Antibody Fv design against a Chloroflexaceae response regulator receiver

The target was a response regulator receiver from Chloroflexaceae: MADSDILLIEDSPSQALNFRLMLERAGYQVQVAPDGLTGWRTARTQLPRMILLDIDLPALDGFQVLSRLKRDQQTRNIPVVMLTHRDRIDSVQRALDLGANDYLFKDDVPYELLNVVSQILALSGQE

The starting Fv, numbered sequentially along each chain, was: VH: QVQLVQSGAEVKKPGSSVKVSCKTSGGDINNFAINWVRQAPGQGPEWMGRVNPASGYTNYAQKFQGRITITADKSTSTAYMELSSLTSEDTAIYYCARSPAGSTVSPLDYWGQGTLVTVSS VL: QSVLTQPPSASGTPGQRVTISCSGSSSNIGSLYVNWYQHLPGTAPKLLMSSNDKRPSGVPARFSGSKSGTSASLAISGLRSEDEADYYCASWELNKRSWVFGGGTKLTVL

Backbone model:
Amino acid sequence: MADSDILLIEDSPSQALNFRLMLERAGYQVQVAPDGLTGWRTARTQLPRMILLDIDLPALDGFQVLSRLKRDQQTRNIPVVMLTHRDRIDSVQRALDLGANDYLFKDDVPYELLNVVSQILALSGQE
Amino acid sequence: QVQLVQSGAEVKKPGSSVKVSCKTSGGDINNFAINWVRQAPGQGPEWMGRVNPASGYTNYAQKFQGRITITADKSTSTAYMELSSLTSEDTAIYYCARSPAGSTVSPLDYWGQGTLVTVSS
Amino acid sequence: QSVLTQPPSASGTPGQRVTISCSGSSSNIGSLYVNWYQHLPGTAPKLLMSSNDKRPSGVPARFSGSKSGTSASLAISGLRSEDEADYYCASWELNKRSWVFGGGTKLTVL
């Protein structure tokens, strides 16, 4: 069904590699999309079990990606966790209102990423 | 008819541990996280942490890191909170409460009756 | 010390309108929703208000909530003797990924 467990939509190659390695060491299969449009198209074709979505993307920003994912019948049930910098704290409610399942500040990733991912995937594993 | 039923009151000596149970009914335990909140005399409630019973993963408030362990047994629909190295400042009523498992910010919609833990010599 | 600030007490007579305030910061009330809990000592706390102003099923319409900036308010119109209870506001704290609560307001109906 899904070709990967996790789609990571992140435009920084170094952050994408860092997050990918953490997740792969924990046993998850990860695909990376470097921008919002590629990310949205990949989500529709691959139907990952969950999406990690950077709010600060070039071209199609993370809120626009989130809105498209949640309006599309094929993708709206895929859980989405928004990744953001702590100085964007004012945008977290907007992401949650658009249907994001959780948020994570990037400087918390070393301590929280795997716990957040496991909670989300336990819920979505009821197929 | 969601119900959370906690174990009875306990009296403990400083330096010991306490383990409080919370049996849930009236819903699928895999859909909810079980949270623990305490309230000491004269103070507001204090969130201690939670467990997701489906996966066993936990979140603990920083204040309790190193002293708290929250677990769940899906086969009995029961969550447990253990707090170690007790002092008199840990005297409080301890509550369990549930929240939907897929959302971090959903409210604590049903609570247990509370368990009084008294720490004295 | 409670992270959210509430007055420790409030009072009114039957039929009056009473408000209970709750003050927080940009990383909790300012960015996210406020919930309210009603607590009669010796019983389980009850979710009274969610998402700033949404009443759960079974909560009378005379309870209402609002939020402005980093502050929130619970209003009780048509005060009744059964409203005598402790009231707590709560919000998620984004920086600590934890629930934070007010110290509670003891409401007395005179």

Nothing was measured at the bench; all structures and effects on binding were computed predictions.

1. Heavy G102N replaced a CDR-H3 glycine that grazed target N101, I120 and L123. With this mutation, the predicted association with the target seemed to hold, and the starting design remained the parent. The asparagine only brushed target N101. The pose shifted, costing heavy N59 its hydrogen bond to target N115 and light R97 its salt bridge to target E112, so neither bond appeared essential.

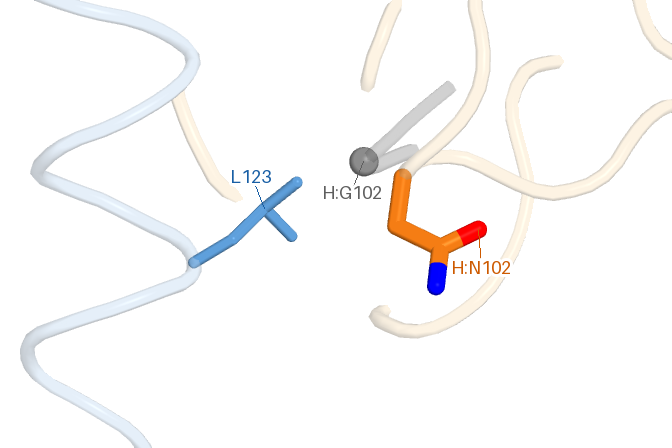
Heavy G102N is shown with target L123, with the old side chain in gray, the new one in orange and the target in blue. Only one of the repeated predictions is pictured each time, with dashes for its possible hydrogen bonds; the text goes by what most predictions agree on, which may be fewer bonds.

2. Light Y33N and light E93D came together. In CDR-L1, Y33 lay against target Q93 and hydrogen-bonded to target D97, while E93 in CDR-L3 skimmed target Y103. This binder was predicted to engage the target less tightly than the parent and was dropped. Light N33 made a backbone hydrogen bond to target Q93, and light D93 stayed peripheral. The pose moved, rearranging heavy-chain contacts and lifting light R97 off its packing with target E112. Neither mutation could be blamed separately.

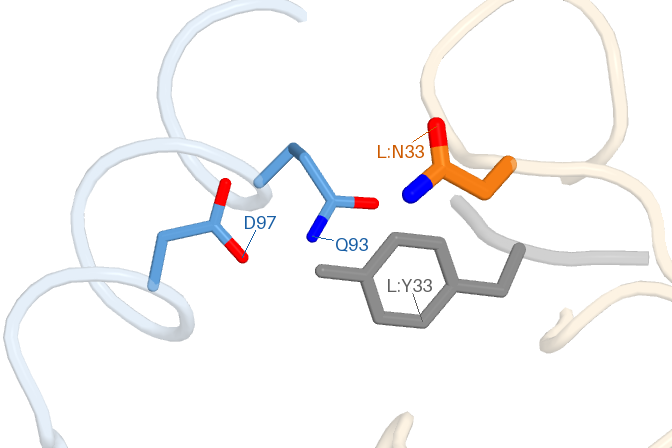
Light Y33N is shown with target Q93 and D97.

3. Heavy N52Q lengthened a CDR-H2 side chain that just reached target Q119. The variant's modelled binding paralleled that of the parent, which was retained. The glutamine packed against target Q119, but heavy N59 lost its hydrogen bond to target N115, and the two effects may have cancelled.

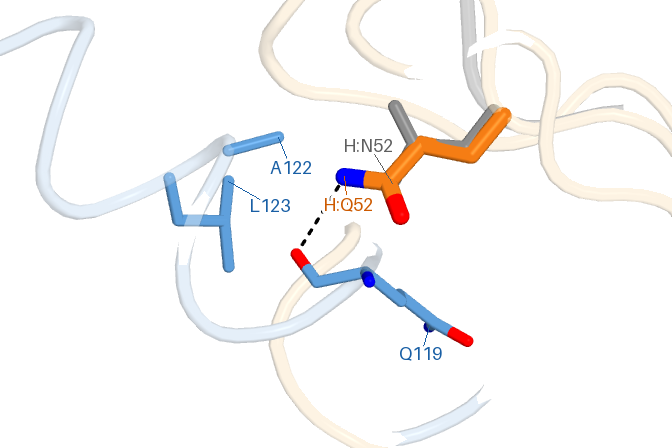
Heavy N52Q is shown with target Q119, A122 and L123.

4. Heavy A54M was paired with light L94D. The CDR-H2 alanine lightly touched target A122. The CDR-L3 leucine nestled among target I89, V92, Y103 and F105, with a backbone hydrogen bond to that tyrosine. Predicted association deteriorated sharply, and the pair was discarded. The variant could not be placed reliably on the target. Forcing a carboxylate into a hydrophobic patch was the likeliest cause, although the methionine could also have contributed.

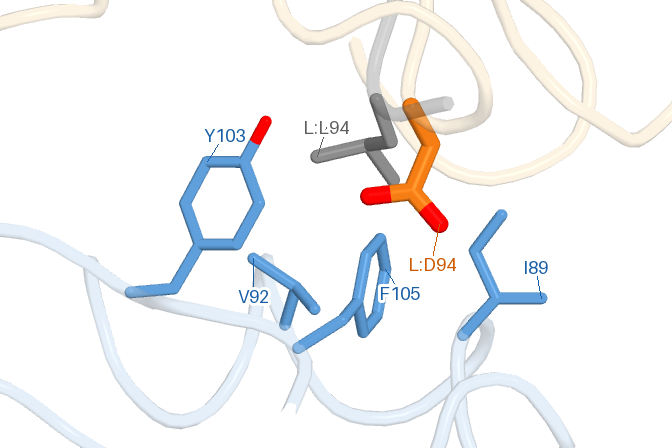
Light L94D is laid onto the parent's pose, with target I89, V92, Y103 and F105.

5. Light S31K changed a CDR-L1 serine at the fringe of target I89 and Q93. The binder bearing it was expected to engage less tightly than the parent and was set aside. The lysine packed against target I89 and D90 and formed a salt bridge with the latter. However, the pose shifted: heavy Y57 gained contacts, while heavy N59, heavy T104 and light Y33 lost hydrogen bonds. Accommodating a long side chain here may have cost more than the salt bridge returned.

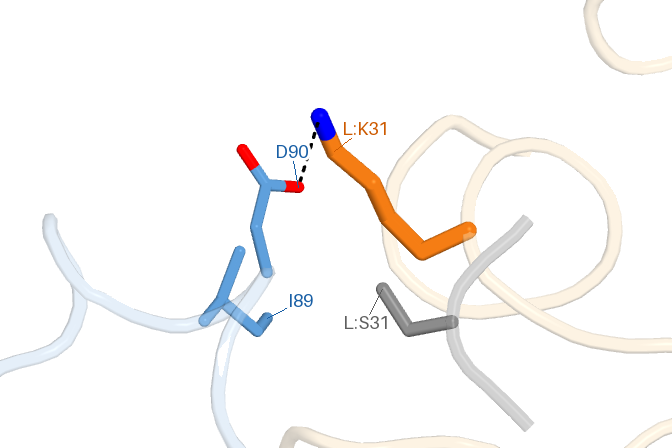
Light S31K is shown with target I89 and D90.

6. Light Y33S removed the tyrosine that rested on target Q93 and hydrogen-bonded to target D97. Computed binding was about level with the parent's, and the tyrosine was kept. The serine scarcely reached target Q93. In a shifted pose, heavy Y57 picked up target Q119 while several other contacts lapsed. The tyrosine therefore seemed dispensable, suggesting that its removal alone did not explain step 2.

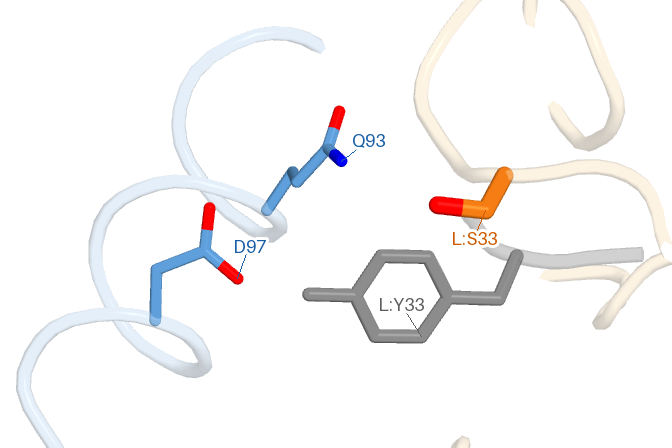
Light Y33S is shown with target Q93 and D97.

7. Heavy G102N returned alongside heavy T104I in CDR-H3. The glycine had only glancing contacts, and the threonine hydrogen-bonded to target D102. With both mutations, predicted association improved, and this design became the parent. Heavy N102 made a backbone hydrogen bond to target N101. Heavy I104 bonded backbone to backbone with the same residue and packed against target D102 and Y103. Heavy Y57 gained packing with target Q119, while the bonds lost in step 1 were lost again. Since G102N alone had been neutral, the isoleucine probably mattered, by itself or with the asparagine, perhaps by seating the loop along the target's strand.

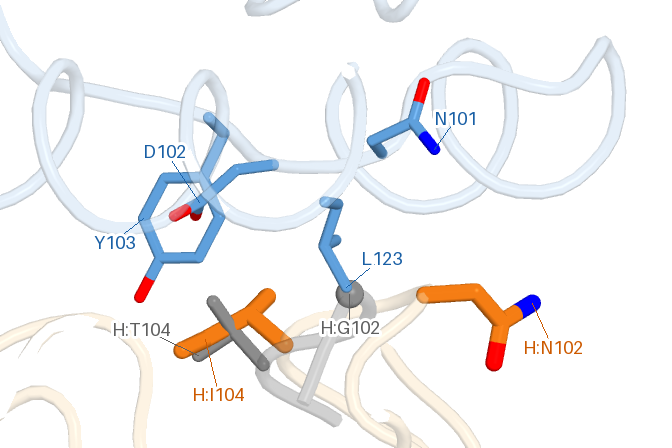
Heavy T104I and G102N are shown with target N101, D102, Y103 and L123.

8. Heavy S55N was combined with light S31E. The heavy serine, in CDR-H2, brushed target S118, Q119 and A122, and the light serine brushed target I89, D90 and Q93. This binder was modelled as engaging less tightly than the parent and was not kept. Heavy N55 made only faint contact with target P79 and Q119, while light E31 pressed against target I89 and D90. Repulsion from that aspartate was possible, but lysine had also fared poorly, so length was the more plausible common factor. The asparagine's share remained unknown.

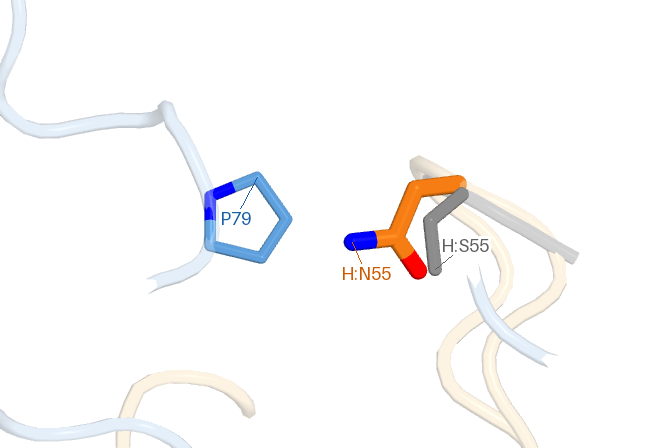
Heavy S55N is shown with target P79, with the parent laid onto the new pose.

9. Heavy N52Q was tried on the parent from step 7, where the asparagine still only grazed target Q119. The variant outperformed the parent in predicted binding and replaced it. The glutamine packed against target Q119 and now also hydrogen-bonded to its backbone. The extra methylene probably supplied the reach, and the contrast with step 3 suggested that the benefit depended on the altered CDR-H3.

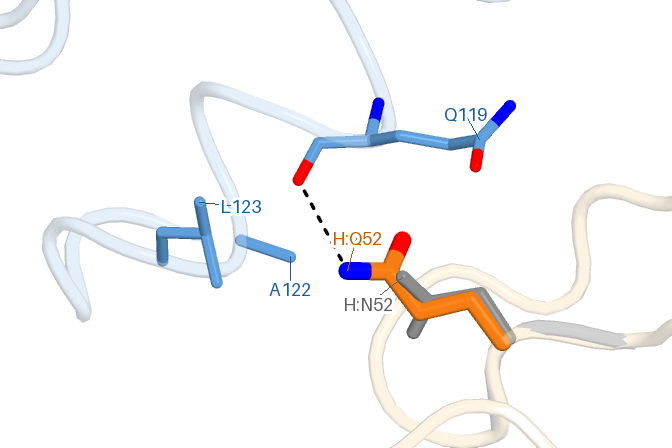
Heavy N52Q is shown with target Q119, A122 and L123.

10. Light L94T and light R97L both altered CDR-L3. The original leucine filled the target's hydrophobic patch. The arginine formed a salt bridge with target D102, hydrogen-bonded to the backbone of target Y103 and lay against target E112. Computed association deteriorated greatly, and both mutations were rejected. No dependable pose emerged. Reduced hydrophobic packing, loss of the arginine's polar bonds, or both could have been responsible.

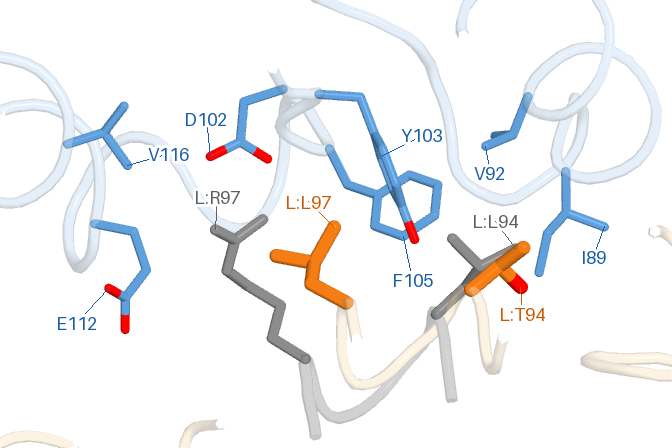
Light L94T and R97L are shown with target I89, V92, D102, Y103, F105, E112 and V116.

11. Heavy P53F replaced a CDR-H2 proline that had no persistent contact with the target. The binder was predicted to engage less tightly than the parent, so the proline stayed. The phenylalanine found no lasting contact either, and heavy Y57 came away from target N115. The effect was probably indirect, with the proline helping to shape the loop.

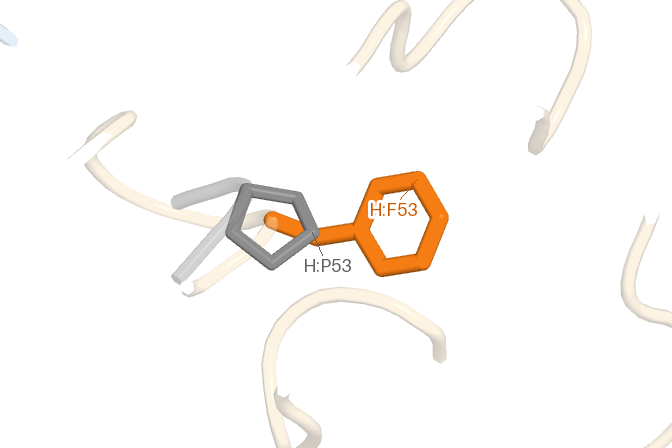
Heavy P53F is shown with the parent laid onto the new pose and no target residue near enough to draw.

12. Light R97L, this time alone, removed the arginine that contacted target D102, Y103 and E112. The variant's modelled binding fell far below the parent's, and it was discarded. Its placement on the target was uncertain. This mutation was thus sufficient for a large loss like that of step 10, probably because leucine offered neither charge nor side-chain hydrogen bonds to an acidic site.

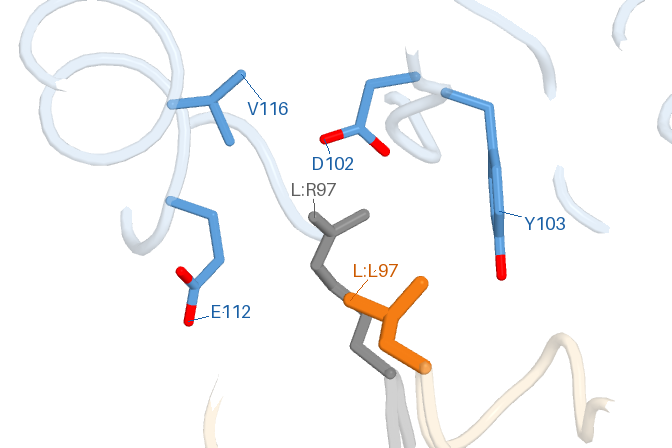
Light R97L is shown with target D102, Y103, E112 and V116.

13. Heavy Y57A truncated a CDR-H2 tyrosine that lay across target N115, S118 and Q119. With this mutation, predicted association improved, and the variant became the parent. The alanine kept packing only with target Q119, to which heavy R50 gained a hydrogen bond. Removing the ring may have given neighbouring polar side chains better access to this target helix.

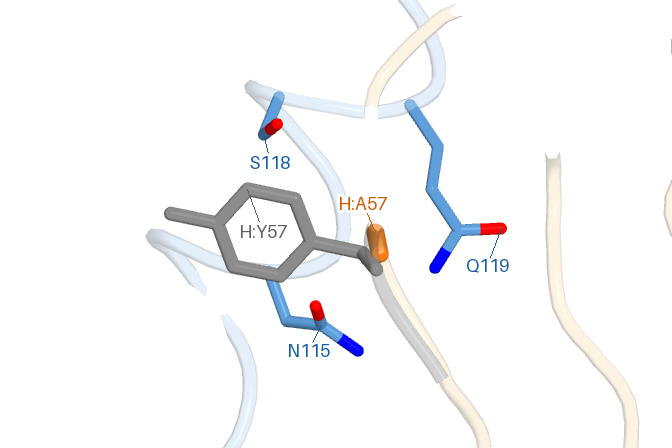
Heavy Y57A is shown with target N115, S118 and Q119.

14. Light L94I and light R97F changed the leucine in the hydrophobic patch and the arginine paired with target D102. This binder was expected to engage far less tightly than the parent and was dropped. The isoleucine kept the leucine's contacts except target I89, while the phenylalanine merely packed against target Y103. Heavy N59, light Y33 and light W92 also lost contacts. Given step 12, the missing arginine was the likelier cause, although the isoleucine was never tested alone.

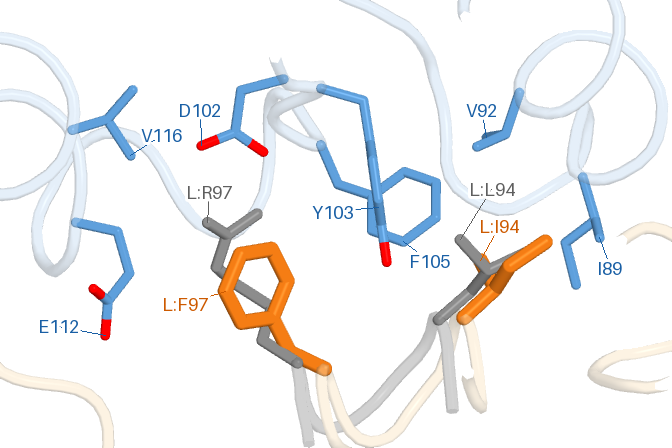
Light L94I and R97F are shown with target I89, V92, D102, Y103, F105, E112 and V116.

The best design came from step 13 and carried heavy N52Q, Y57A, G102N and T104I. It had a confidently modelled interface and was predicted to bind far better than the start: VH: QVQLVQSGAEVKKPGSSVKVSCKTSGGDINNFAINWVRQAPGQGPEWMGRVQPASGATNYAQKFQGRITITADKSTSTAYMELSSLTSEDTAIYYCARSPANSIVSPLDYWGQGTLVTVSS VL: QSVLTQPPSASGTPGQRVTISCSGSSSNIGSLYVNWYQHLPGTAPKLLMSSNDKRPSGVPARFSGSKSGTSASLAISGLRSEDEADYYCASWELNKRSWVFGGGTKLTVL

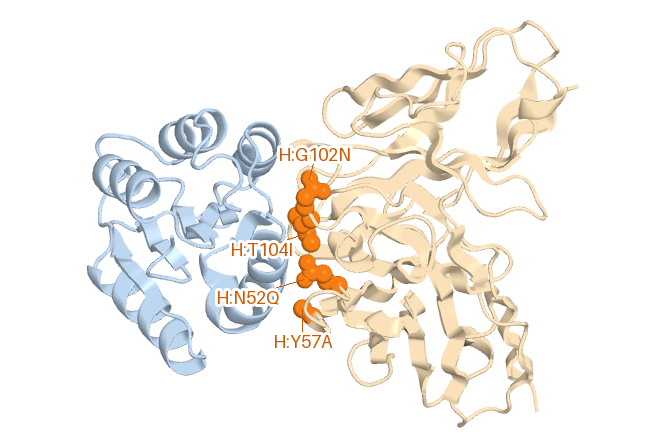
The final complex is shown with the target in pale blue, the binder in pale orange and the side chains changed from the start as orange spheres.

The predictions favored a binder anchored by CDR-L3, with light R97 supplying a positive charge beside target D102 and E112. Light L94 offered a nonpolar fit to target I89, V92, Y103 and F105, though it was never mutated alone. Light W92 and N95 added hydrogen bonds to target Y103 and R86, respectively.

On the heavy chain, the predictions favored hydrophobic I104 together with N102, both making backbone hydrogen bonds at target N101, while heavy V105 covered target L96. Around target Q119, they favored a small residue at heavy 57 and hydrogen-bonding side chains at heavy R50, Q52 and N59. They disfavored hydrophobic replacements for light R97 and phenylalanine in place of heavy P53, and, less certainly, long charged residues at light 31 and polar ones at light 94.